Interviewer: The target is bacterial D-aminoacyl-tRNA deacylase, with this sequence: MRVLIQRVRSASVSVYGERIGSIGNGALLFVGFTHRDCEKAVTELASKTVNLRIFPDEQGRLQHSLIDVGGEILAVPQFTLYASTNRGRRPDFTHALAPDQASDLFDKFVFALDRVANRPIATGKFGTDMKVNLENDGPFTVMLAREPTD

The starting nanobody, numbered sequentially along its chain, is: QVQLQESGGGLVQTGGSLRLSCKASGRTFIQLNMAWSRQAPGKQREFVASIEDIERKTYYSGSVKGRFTVSRDNAKETVYLQMNDLKPEDSAVYYCAAKRSSTYLRNIDKYLYWGRGTQVTVSS

Co-folded model of the target and the binder:
Amino acid sequence: MRVLIQRVRSASVSVYGERIGSIGNGALLFVGFTHRDCEKAVTELASKTVNLRIFPDEQGRLQHSLIDVGGEILAVPQFTLYASTNRGRRPDFTHALAPDQASDLFDKFVFALDRVANRPIATGKFGTDMKVNLENDGPFTVMLAREPTD
Amino acid sequence: QVQLQESGGGLVQTGGSLRLSCKASGRTFIQLNMAWSRQAPGKQREFVASIEDIERKTYYSGSVKGRFTVSRDNAKETVYLQMNDLKPEDSAVYYCAAKRSSTYLRNIDKYLYWGRGTQVTVSS
């Protein structure tokens, strides 16, 4: 399971010309799943995301989490985080979890975020053509991962 | 945190009608697929109806199809269940449920958010 975190001043997602999720200051999350990802990975990465110190204090040191600053969260499903680029010029996506299973895990991830953040979580829509807008704040981008063990 | 609150339950005679409402808290309602389930005493919880978040496609159990109508009002962040031609076997606690995934919308075990329920009693 991979979570790409972008610190934002604003972000939004639109589907079929309708804005279905929008946030101000906080984080945009792109979330991808792979084969054998478990619910434990979901709950651990949800907790790690909201507690990670990615916001600066008054001295510019990264001391504050999403919870500490009351940051908003927009979670967007992104299976292409599991793209393989090892062969040729066309990305391969065979490592991405099948759509129905990934959709259910994404729902559980958002549910876990909702409980840990104790605030509404904005989301994209799994399996749709999404238009994502953001203003990255910093910039600041970091990837969290928990890969399945063999 | 998504919270669901049902209302509109009560006592009604056979052949009567009731309208249930479920208010969702927060700004995320437009991303939620909504469902109604029910549980009668001594029985398993069962699927009643569901409505999709974006395309608003509706699904019904065979036992309520043609009698019940699910609908949603995104501006009020509310899902409704209009229950017509009520029968004694419709007596149950009715629960509102929600999930973001659009898979398996008839499978009540896949829903993650749940209300506390509202009692519907249909007298003979």
């Amino acid at each position: 399971m991979r979570v790409l975190i972008q610190r934002v001043r604003s972000a939004s997602v639109s589907v079929y010309g309708e804005r279905i999720g929008s946030i101000g200051n906080g984080a945009l999350l792109f979330v991808g799943f792979t084969h054998r990802d478990c619910e434990k990975a979901v709950t651990e990465l949800a907790s790690k995301t909201v507690n990670l110190r990615i916001f600066p204090d008054e001295q510019g040191r990264l001391q504050h989490s999403l919870i500490d600053v009351g940051g908003e969260i927009l979670a967007v499903p992104q299976f292409t985080l599991y793209a393989s680029t090892n062969r040729g010029r066309r990305p391969d996506f065979t490592h991405a979890l099948a759509p129905d299973q990934a959709s259910d895990l994404f729902d559980k991830f958002v549910f876990a975020l909702d409980r840990v953040a104790n605030r509404p979580i904005a989301t994209g829509k799994f399996g749709t053509d999404m238009k994502v807008n953001l203003e990255n704040d910093g910039p600041f981008t970091v990837m969290l991962a928990r890969e399945p063990t063999d | 945190q998504v919270q669901l609150q049902e209302s509109g339950g009560g006592l009604v005679q056979t052949g009567g009608s009731l309208r249930l409402s479920c208010k969702a808290s927060g700004r995320t309602f437009i991303q939620l697929n909504m469902a109604w389930s029910r549980q009668a005493p001594g029985k398993q919880r069962e699927f009643v109806a569901s409505i999709e978040d974006i395309e608003r496609k509706t699904y019904y159990s065979g036992s309520v199809k043609g009698r019940f109508t699910v609908s949603r009002d995104n501006a009020k962040e509310t899902v409704y269940l209009q229950m017509n031609d009520l029968k004694p076997e419709d007596s149950a606690v009715y629960y509102c449920a929600a999930k973001r995934s659009s898979t398996y919308l008839r499978n009540i075990d896949k829903y993650l958010y749940w209300g506390r329920g509202t009692q519907v009693t249909v007298s003979s």

Designer: All structures and binding outcomes here are computed rather than measured.

Interviewer: What happens on changing leucine 112 to valine, in the binder's CDR3 loop?

Designer: Predicted binding is far weaker, so the starting design remains the current lead. Leu112 rests against Asp107, Lys108 and Phe111 on a target helix. Valine yields no reliable complex, perhaps because it is too short to fill that space.

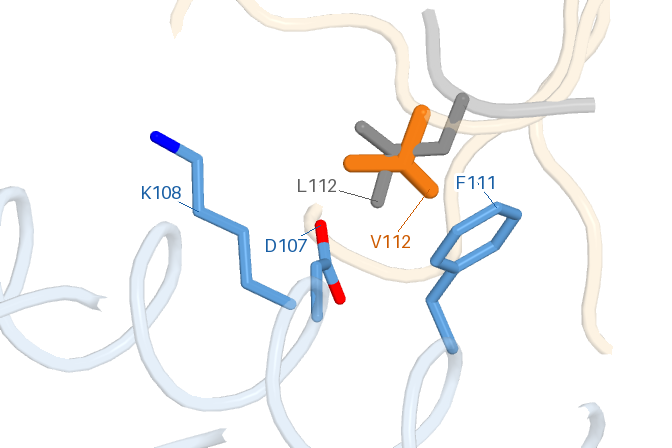
Leucine 112 to valine near target Asp107, Lys108 and Phe111, with the old side chain gray, the new orange and target residues blue. Throughout, dashed lines are the polar contacts of just the one model drawn; a bond that most other predictions lack is treated as absent in the text.

Interviewer: And arginine 100 to tyrosine with tyrosine 104 to asparagine, both in CDR3?

Designer: The calculation favors this pair, which becomes the current lead. Tyr100 keeps arginine's packing against target Val110 and Thr123, a plausible seat for a ring, though hydrogen bonds to Asp107 and Ile121 go. Binder position 104 only grazes the target either way, while binder Lys99 gains a salt bridge to Asp107. Neither change can be credited alone.

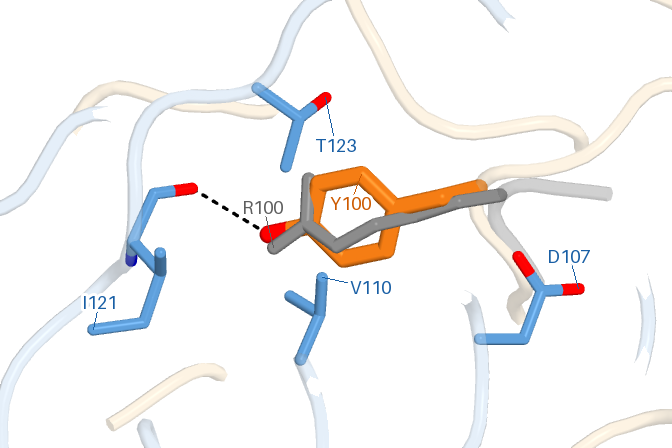
Arginine 100 to tyrosine, with target Asp107, Val110, Ile121 and Thr123.

Interviewer: What about tyrosine 100 to phenylalanine?

Designer: It is predicted to be neutral, so tyrosine stays. The ring still lies against target Val110 and Thr123, although a backbone hydrogen bond to Lys125 is lost. The hydroxyl seems dispensable.

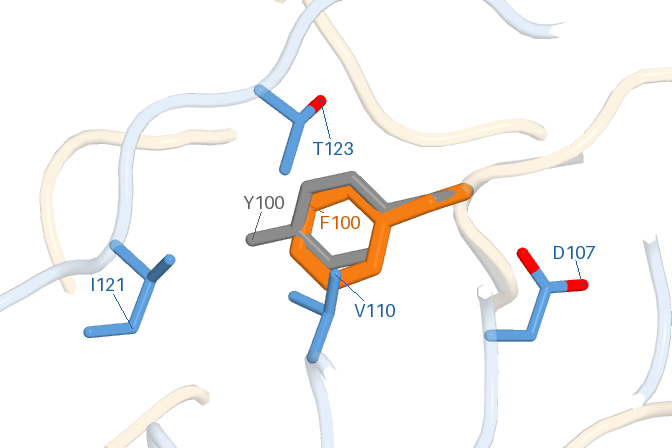
Tyrosine 100 to phenylalanine, with target Asp107, Val110, Ile121 and Thr123.

Interviewer: Suppose we change isoleucine 54 to leucine in CDR2 and serine 102 to alanine in CDR3?

Designer: Predicted binding is about the same, and neither is kept. Leu54 extends its contact from target Lys125 to Val15 and Ile20, while Ala102 cannot make serine's hydrogen bond to Lys125. The effects may cancel, or both may be small.

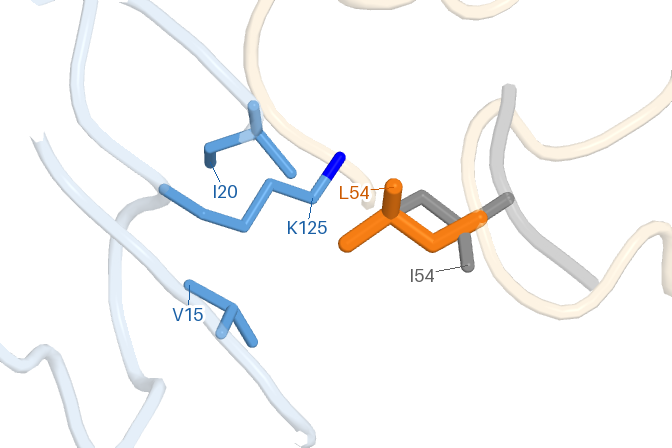
Isoleucine 54 to leucine, with target Val15, Ile20 and Lys125.

Interviewer: How about threonine 28 to aspartate, in CDR1, with tyrosine 100 to phenylalanine?

Designer: This variant is inferior by the score and is dropped. Thr28 touches target Pro120, whereas aspartate finds no lasting partner, and Phe100 retains only Val110. Since phenylalanine alone is neutral, suspicion falls on the aspartate, whose charge may suit proline's nonpolar ring poorly.

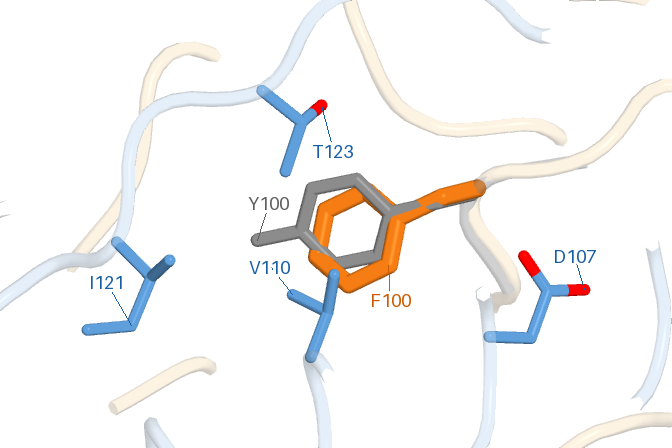
Tyrosine 100 to phenylalanine, with target Asp107, Val110, Ile121 and Thr123.

Interviewer: And aspartate 53 to arginine with isoleucine 54 to leucine, both in CDR2?

Designer: The calculation shows no real preference, so the current lead stands. Position 53 trades its salt bridge with target Lys125 for hydrogen bonds to the backbone of Thr123 and Gly124, and Leu54 adds contact with Ile20. Binder Glu52 takes over the salt bridge, which may offset the charge reversal and the other binder hydrogen bonds lost at Lys125.

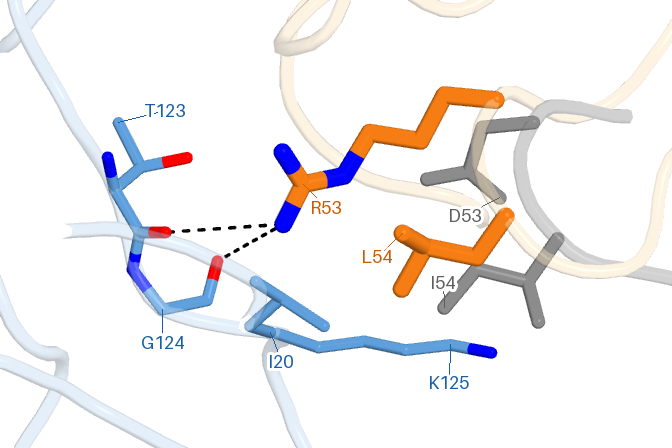
Aspartate 53 to arginine and isoleucine 54 to leucine, with target Ile20, Thr123, Gly124 and Lys125.

Interviewer: What does serine 101 to threonine do in CDR3?

Designer: Predicted binding is stronger, making this the current lead. Threonine preserves serine's backbone and side-chain hydrogen bonds to target Asp107, and now also nestles against Ser103, Asp107 and Phe126. Its extra methyl group probably fills space without sacrificing the hydroxyl.

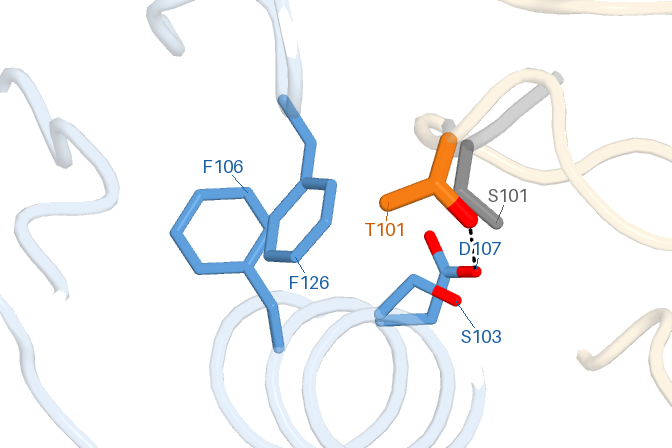
Serine 101 to threonine, with target Ser103, Phe106, Asp107 and Phe126.

Interviewer: What if we pair threonine 101 to serine with asparagine 104 to serine?

Designer: The result is less likely to bind, by the model, and is set aside. Ser101 holds the hydrogen bonds to target Asp107 but gives up the packing, and Ser104 loses asparagine's faint contact with target Asp100 and Asp104. That fits a useful methyl at 101, though the second change may contribute.

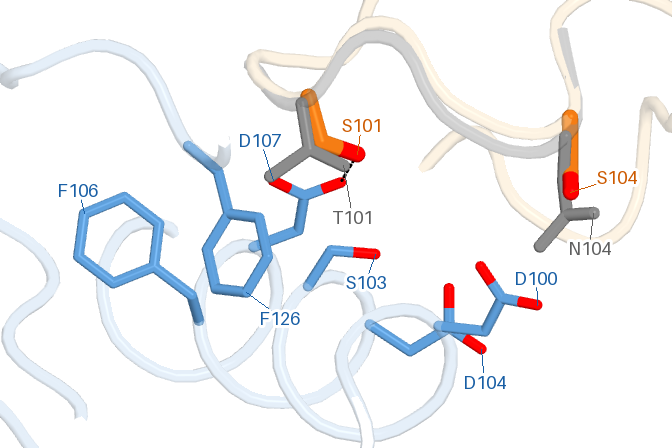
Threonine 101 to serine and asparagine 104 to serine, with target Asp100, Ser103, Asp104, Phe106, Asp107 and Phe126.

Interviewer: How does serine 102 to lysine fare?

Designer: The calculation disfavors it, so serine stays. A hydrogen bond to target Lys125 gives way to one lysine leaning on another, and the neighboring positive charges probably repel.

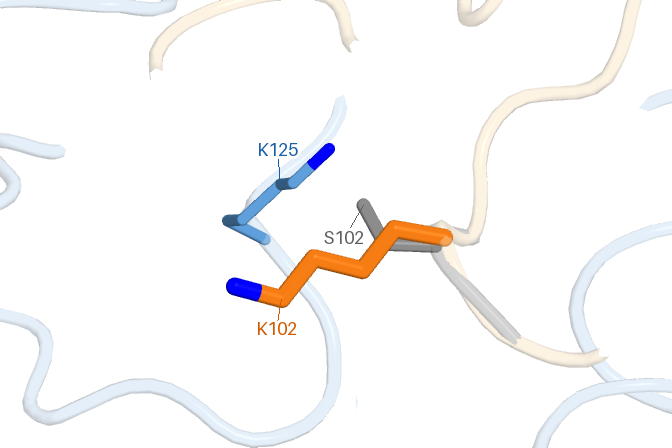
Serine 102 to lysine, with target Lys125.

Interviewer: And threonine 101 to proline?

Designer: It is predicted to be strongly deleterious and is discarded. No dependable binding arrangement emerges. Proline has neither a hydroxyl nor a backbone NH to offer target Asp107, and it may also distort the loop.

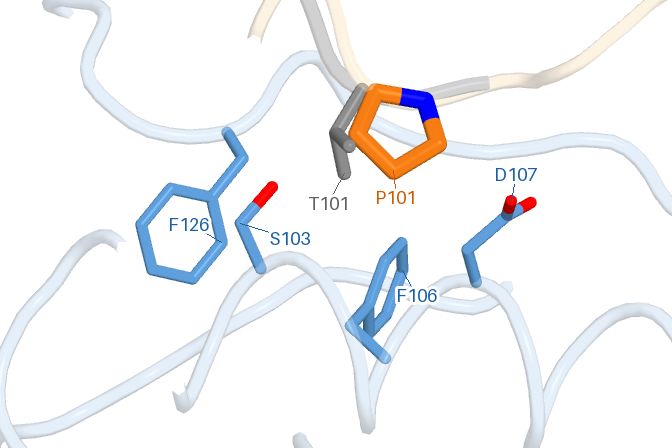
Threonine 101 to proline, with target Ser103, Phe106, Asp107 and Phe126.

Interviewer: Further along CDR3, what about lysine 110 to valine with tyrosine 113 to phenylalanine?

Designer: Predicted binding is weaker, and both are rejected. Valine forfeits the salt bridge to target Asp104. The new phenylalanine still meets target Phe111 and Asp114 and adds Arg115, but lacks tyrosine's hydrogen bond to Asp114. Either polar loss could be responsible.

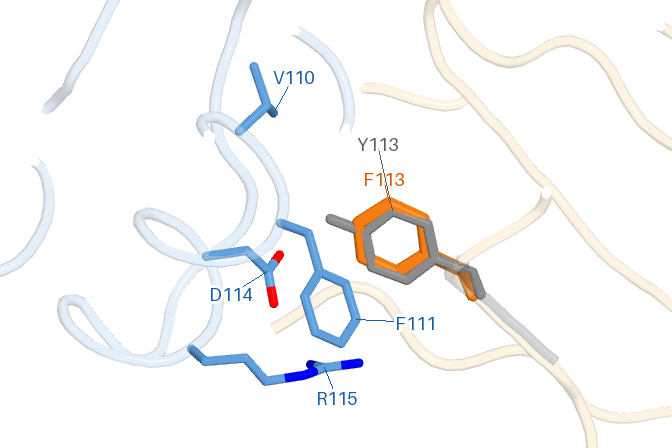
Tyrosine 113 to phenylalanine, with target Val110, Phe111, Asp114 and Arg115.

Interviewer: And lysine 110 to arginine?

Designer: By the score it is equivalent, so lysine remains. The salt bridge moves from target Asp104 to Asp100, a turn away on the helix. This acidic patch appears to accept either positive side chain.

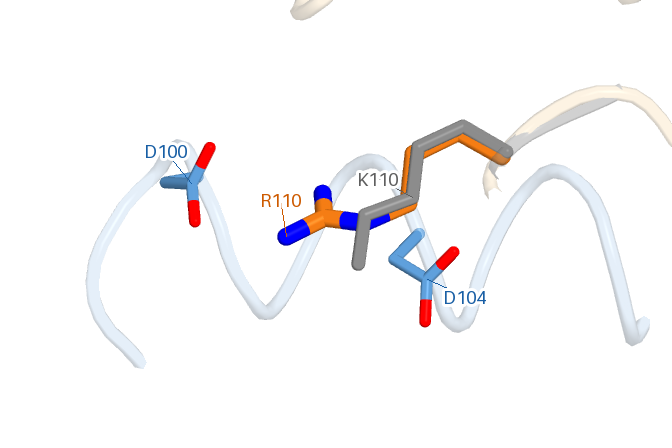
Lysine 110 to arginine, with target Asp100 and Asp104.

Interviewer: What comes of glutamine 31 to asparagine in CDR1, with threonine 103 to phenylalanine in CDR3?

Designer: This variant is more likely to bind, by the model, and becomes the current lead. The shorter Asn31 packs less widely but keeps hydrogen bonds to the backbone of target Ile20 and Thr123. Phe103 gives up a hydrogen bond to target Ser103 and spreads across Pro99, Asp100, Ser103 and Phe126. Covering the proline and aromatic ring could explain the gain, but neither change is tested separately.

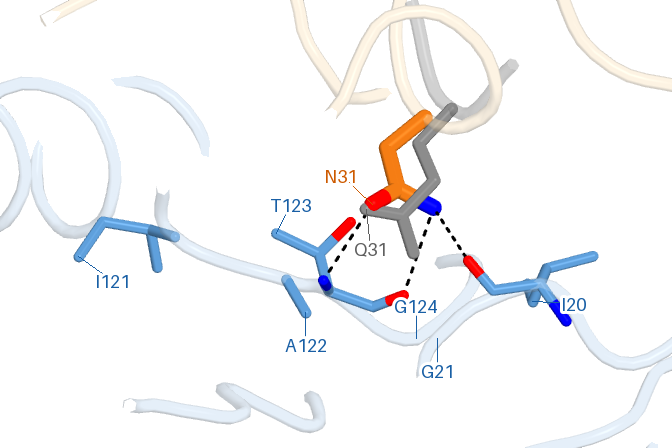
Glutamine 31 to asparagine, with target Ile20, Gly21, Ile121, Ala122, Thr123 and Gly124.

Interviewer: What about tyrosine 100 to arginine with tyrosine 113 to phenylalanine?

Designer: The calculation heavily disfavors them, and both tyrosines stay. The changes remove the ring lying on target Val110 and Thr123 and the hydroxyl bonded to Asp114. No trustworthy complex is found, and since arginine at 100 is accommodated in the starting design, the size of the drop is hard to explain.

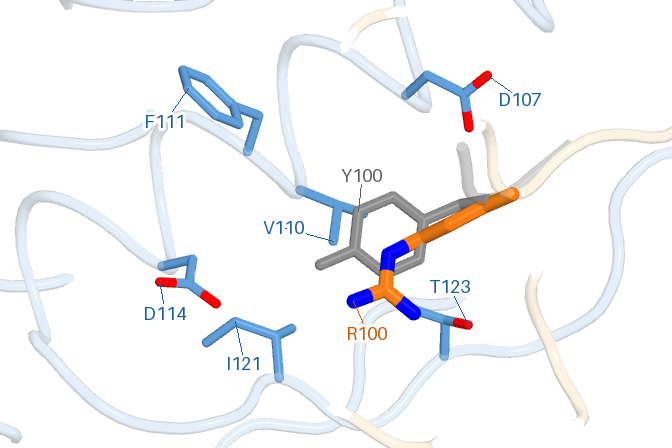
Tyrosine 100 to arginine, with target Asp107, Val110, Phe111, Asp114, Ile121 and Thr123.

Interviewer: And serine 102 to aspartate?

Designer: Predicted binding is essentially unchanged, so it isn't adopted. The hydrogen bond to target Lys125 becomes a salt bridge. That may add little because binder Asp53 already pairs with this lysine.

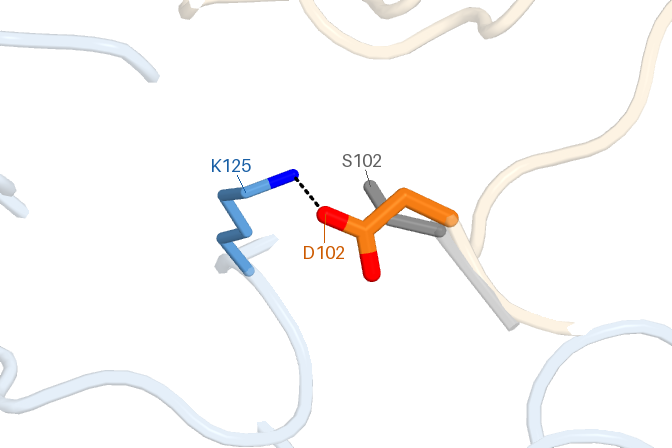
Serine 102 to aspartate, with target Lys125.

Interviewer: How does lysine 99 to tyrosine do, in CDR3?

Designer: It is far inferior by the score, and lysine is retained. Lys99 lies against target Asp107 and forms a salt bridge with it. Tyrosine leaves the model without a credible complex, possibly through lost charge, added bulk or both.

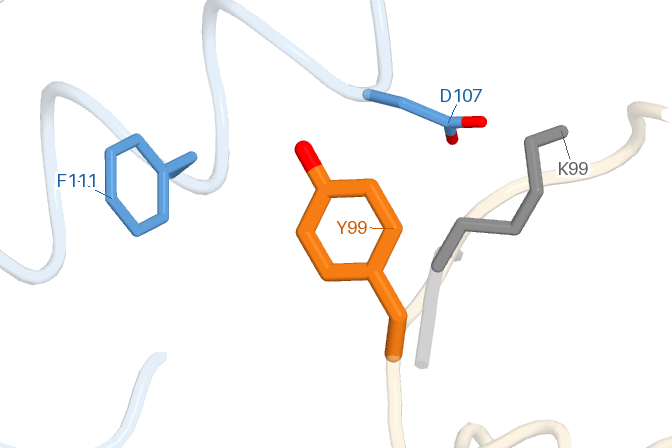
Lysine 99 to tyrosine, with target Asp107 and Phe111.

Interviewer: Suppose serine 102 to aspartate comes with tyrosine 113 to lysine?

Designer: The combination is predicted to be deleterious and is not kept. Asp102 again pairs with target Lys125. Lys113 touches target Phe111 but loses the hydrogen bond to Asp114, with no salt bridge in its place. As the aspartate alone is neutral, losing the tyrosine is the likelier cause.

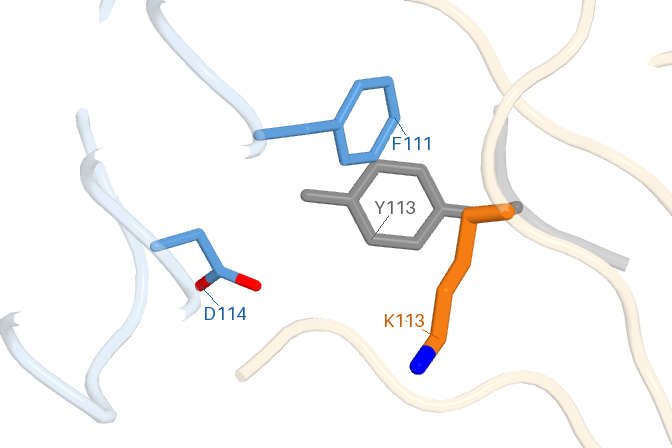
Tyrosine 113 to lysine, with target Phe111 and Asp114.

Interviewer: And leucine 112 to glutamate?

Designer: Predicted binding is much weaker, so leucine stays. Glutamate reaches the same target residues, Asp107, Lys108 and Phe111, and even forms a salt bridge with Lys108. Putting a negative charge beside Asp107 and a nonpolar ring probably costs more than that bridge returns.

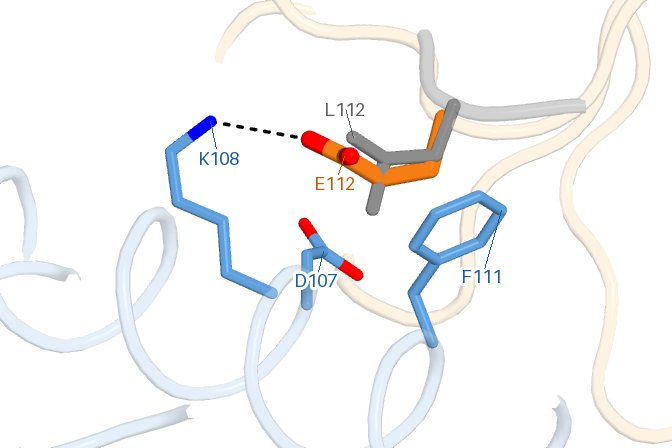
Leucine 112 to glutamate, with target Asp107, Lys108 and Phe111.

Interviewer: Which design comes out best overall?

Designer: The current lead, carrying Asn31, Tyr100, Thr101, Phe103 and Asn104. Its predicted binding is far stronger than the starting design's, and the model is confident of its interface. Its sequence is: QVQLQESGGGLVQTGGSLRLSCKASGRTFINLNMAWSRQAPGKQREFVASIEDIERKTYYSGSVKGRFTVSRDNAKETVYLQMNDLKPEDSAVYYCAAKYTSFNLRNIDKYLYWGRGTQVTVSS

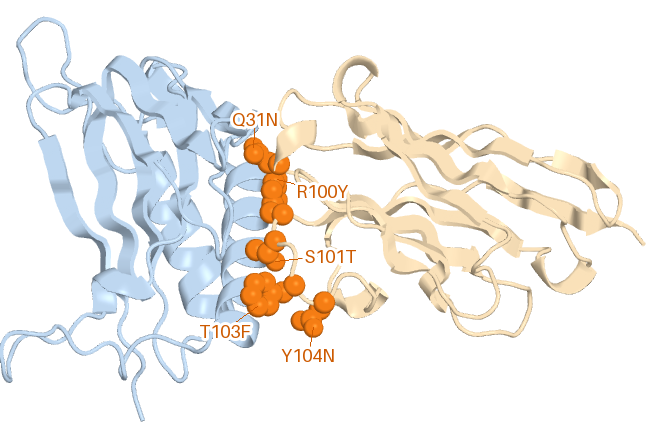
The whole final complex, with the target pale blue, the binder pale orange and side chains that differ from the start as orange spheres.

Interviewer: So what does this target want from a binder?

Designer: The predictions favor a CDR3 fitted closely to the target helix around Asp107 and Phe111. Binder position 99 does well with a lysine pairing with Asp107, and 101 with a threonine that both hydrogen bonds to it and packs toward Phe126. Position 112 prefers leucine's nonpolar reach against Phe111, and 113 appears to prefer tyrosine, which touches that ring and bonds to Asp114.

Aromatic rings at binder 100, against target Val110 and Thr123, and at binder 103, over target Pro99 and Phe126, belong to favored variants, though each comes with a second change. Lysine or arginine at binder 110 suits the target's acidic patch. Around target Ile20 and Lys125, CDR1 contributes packing and bonds to the target backbone, and CDR2 shows more latitude.

The predictions argue against shortening or charging binder 112, proline at 101, tyrosine at 99 and lysine at 102, and less directly against aspartate at 28 or replacing the tyrosine at 113. They also suggest that a new salt bridge is no gain in itself, especially where it displaces good nonpolar packing.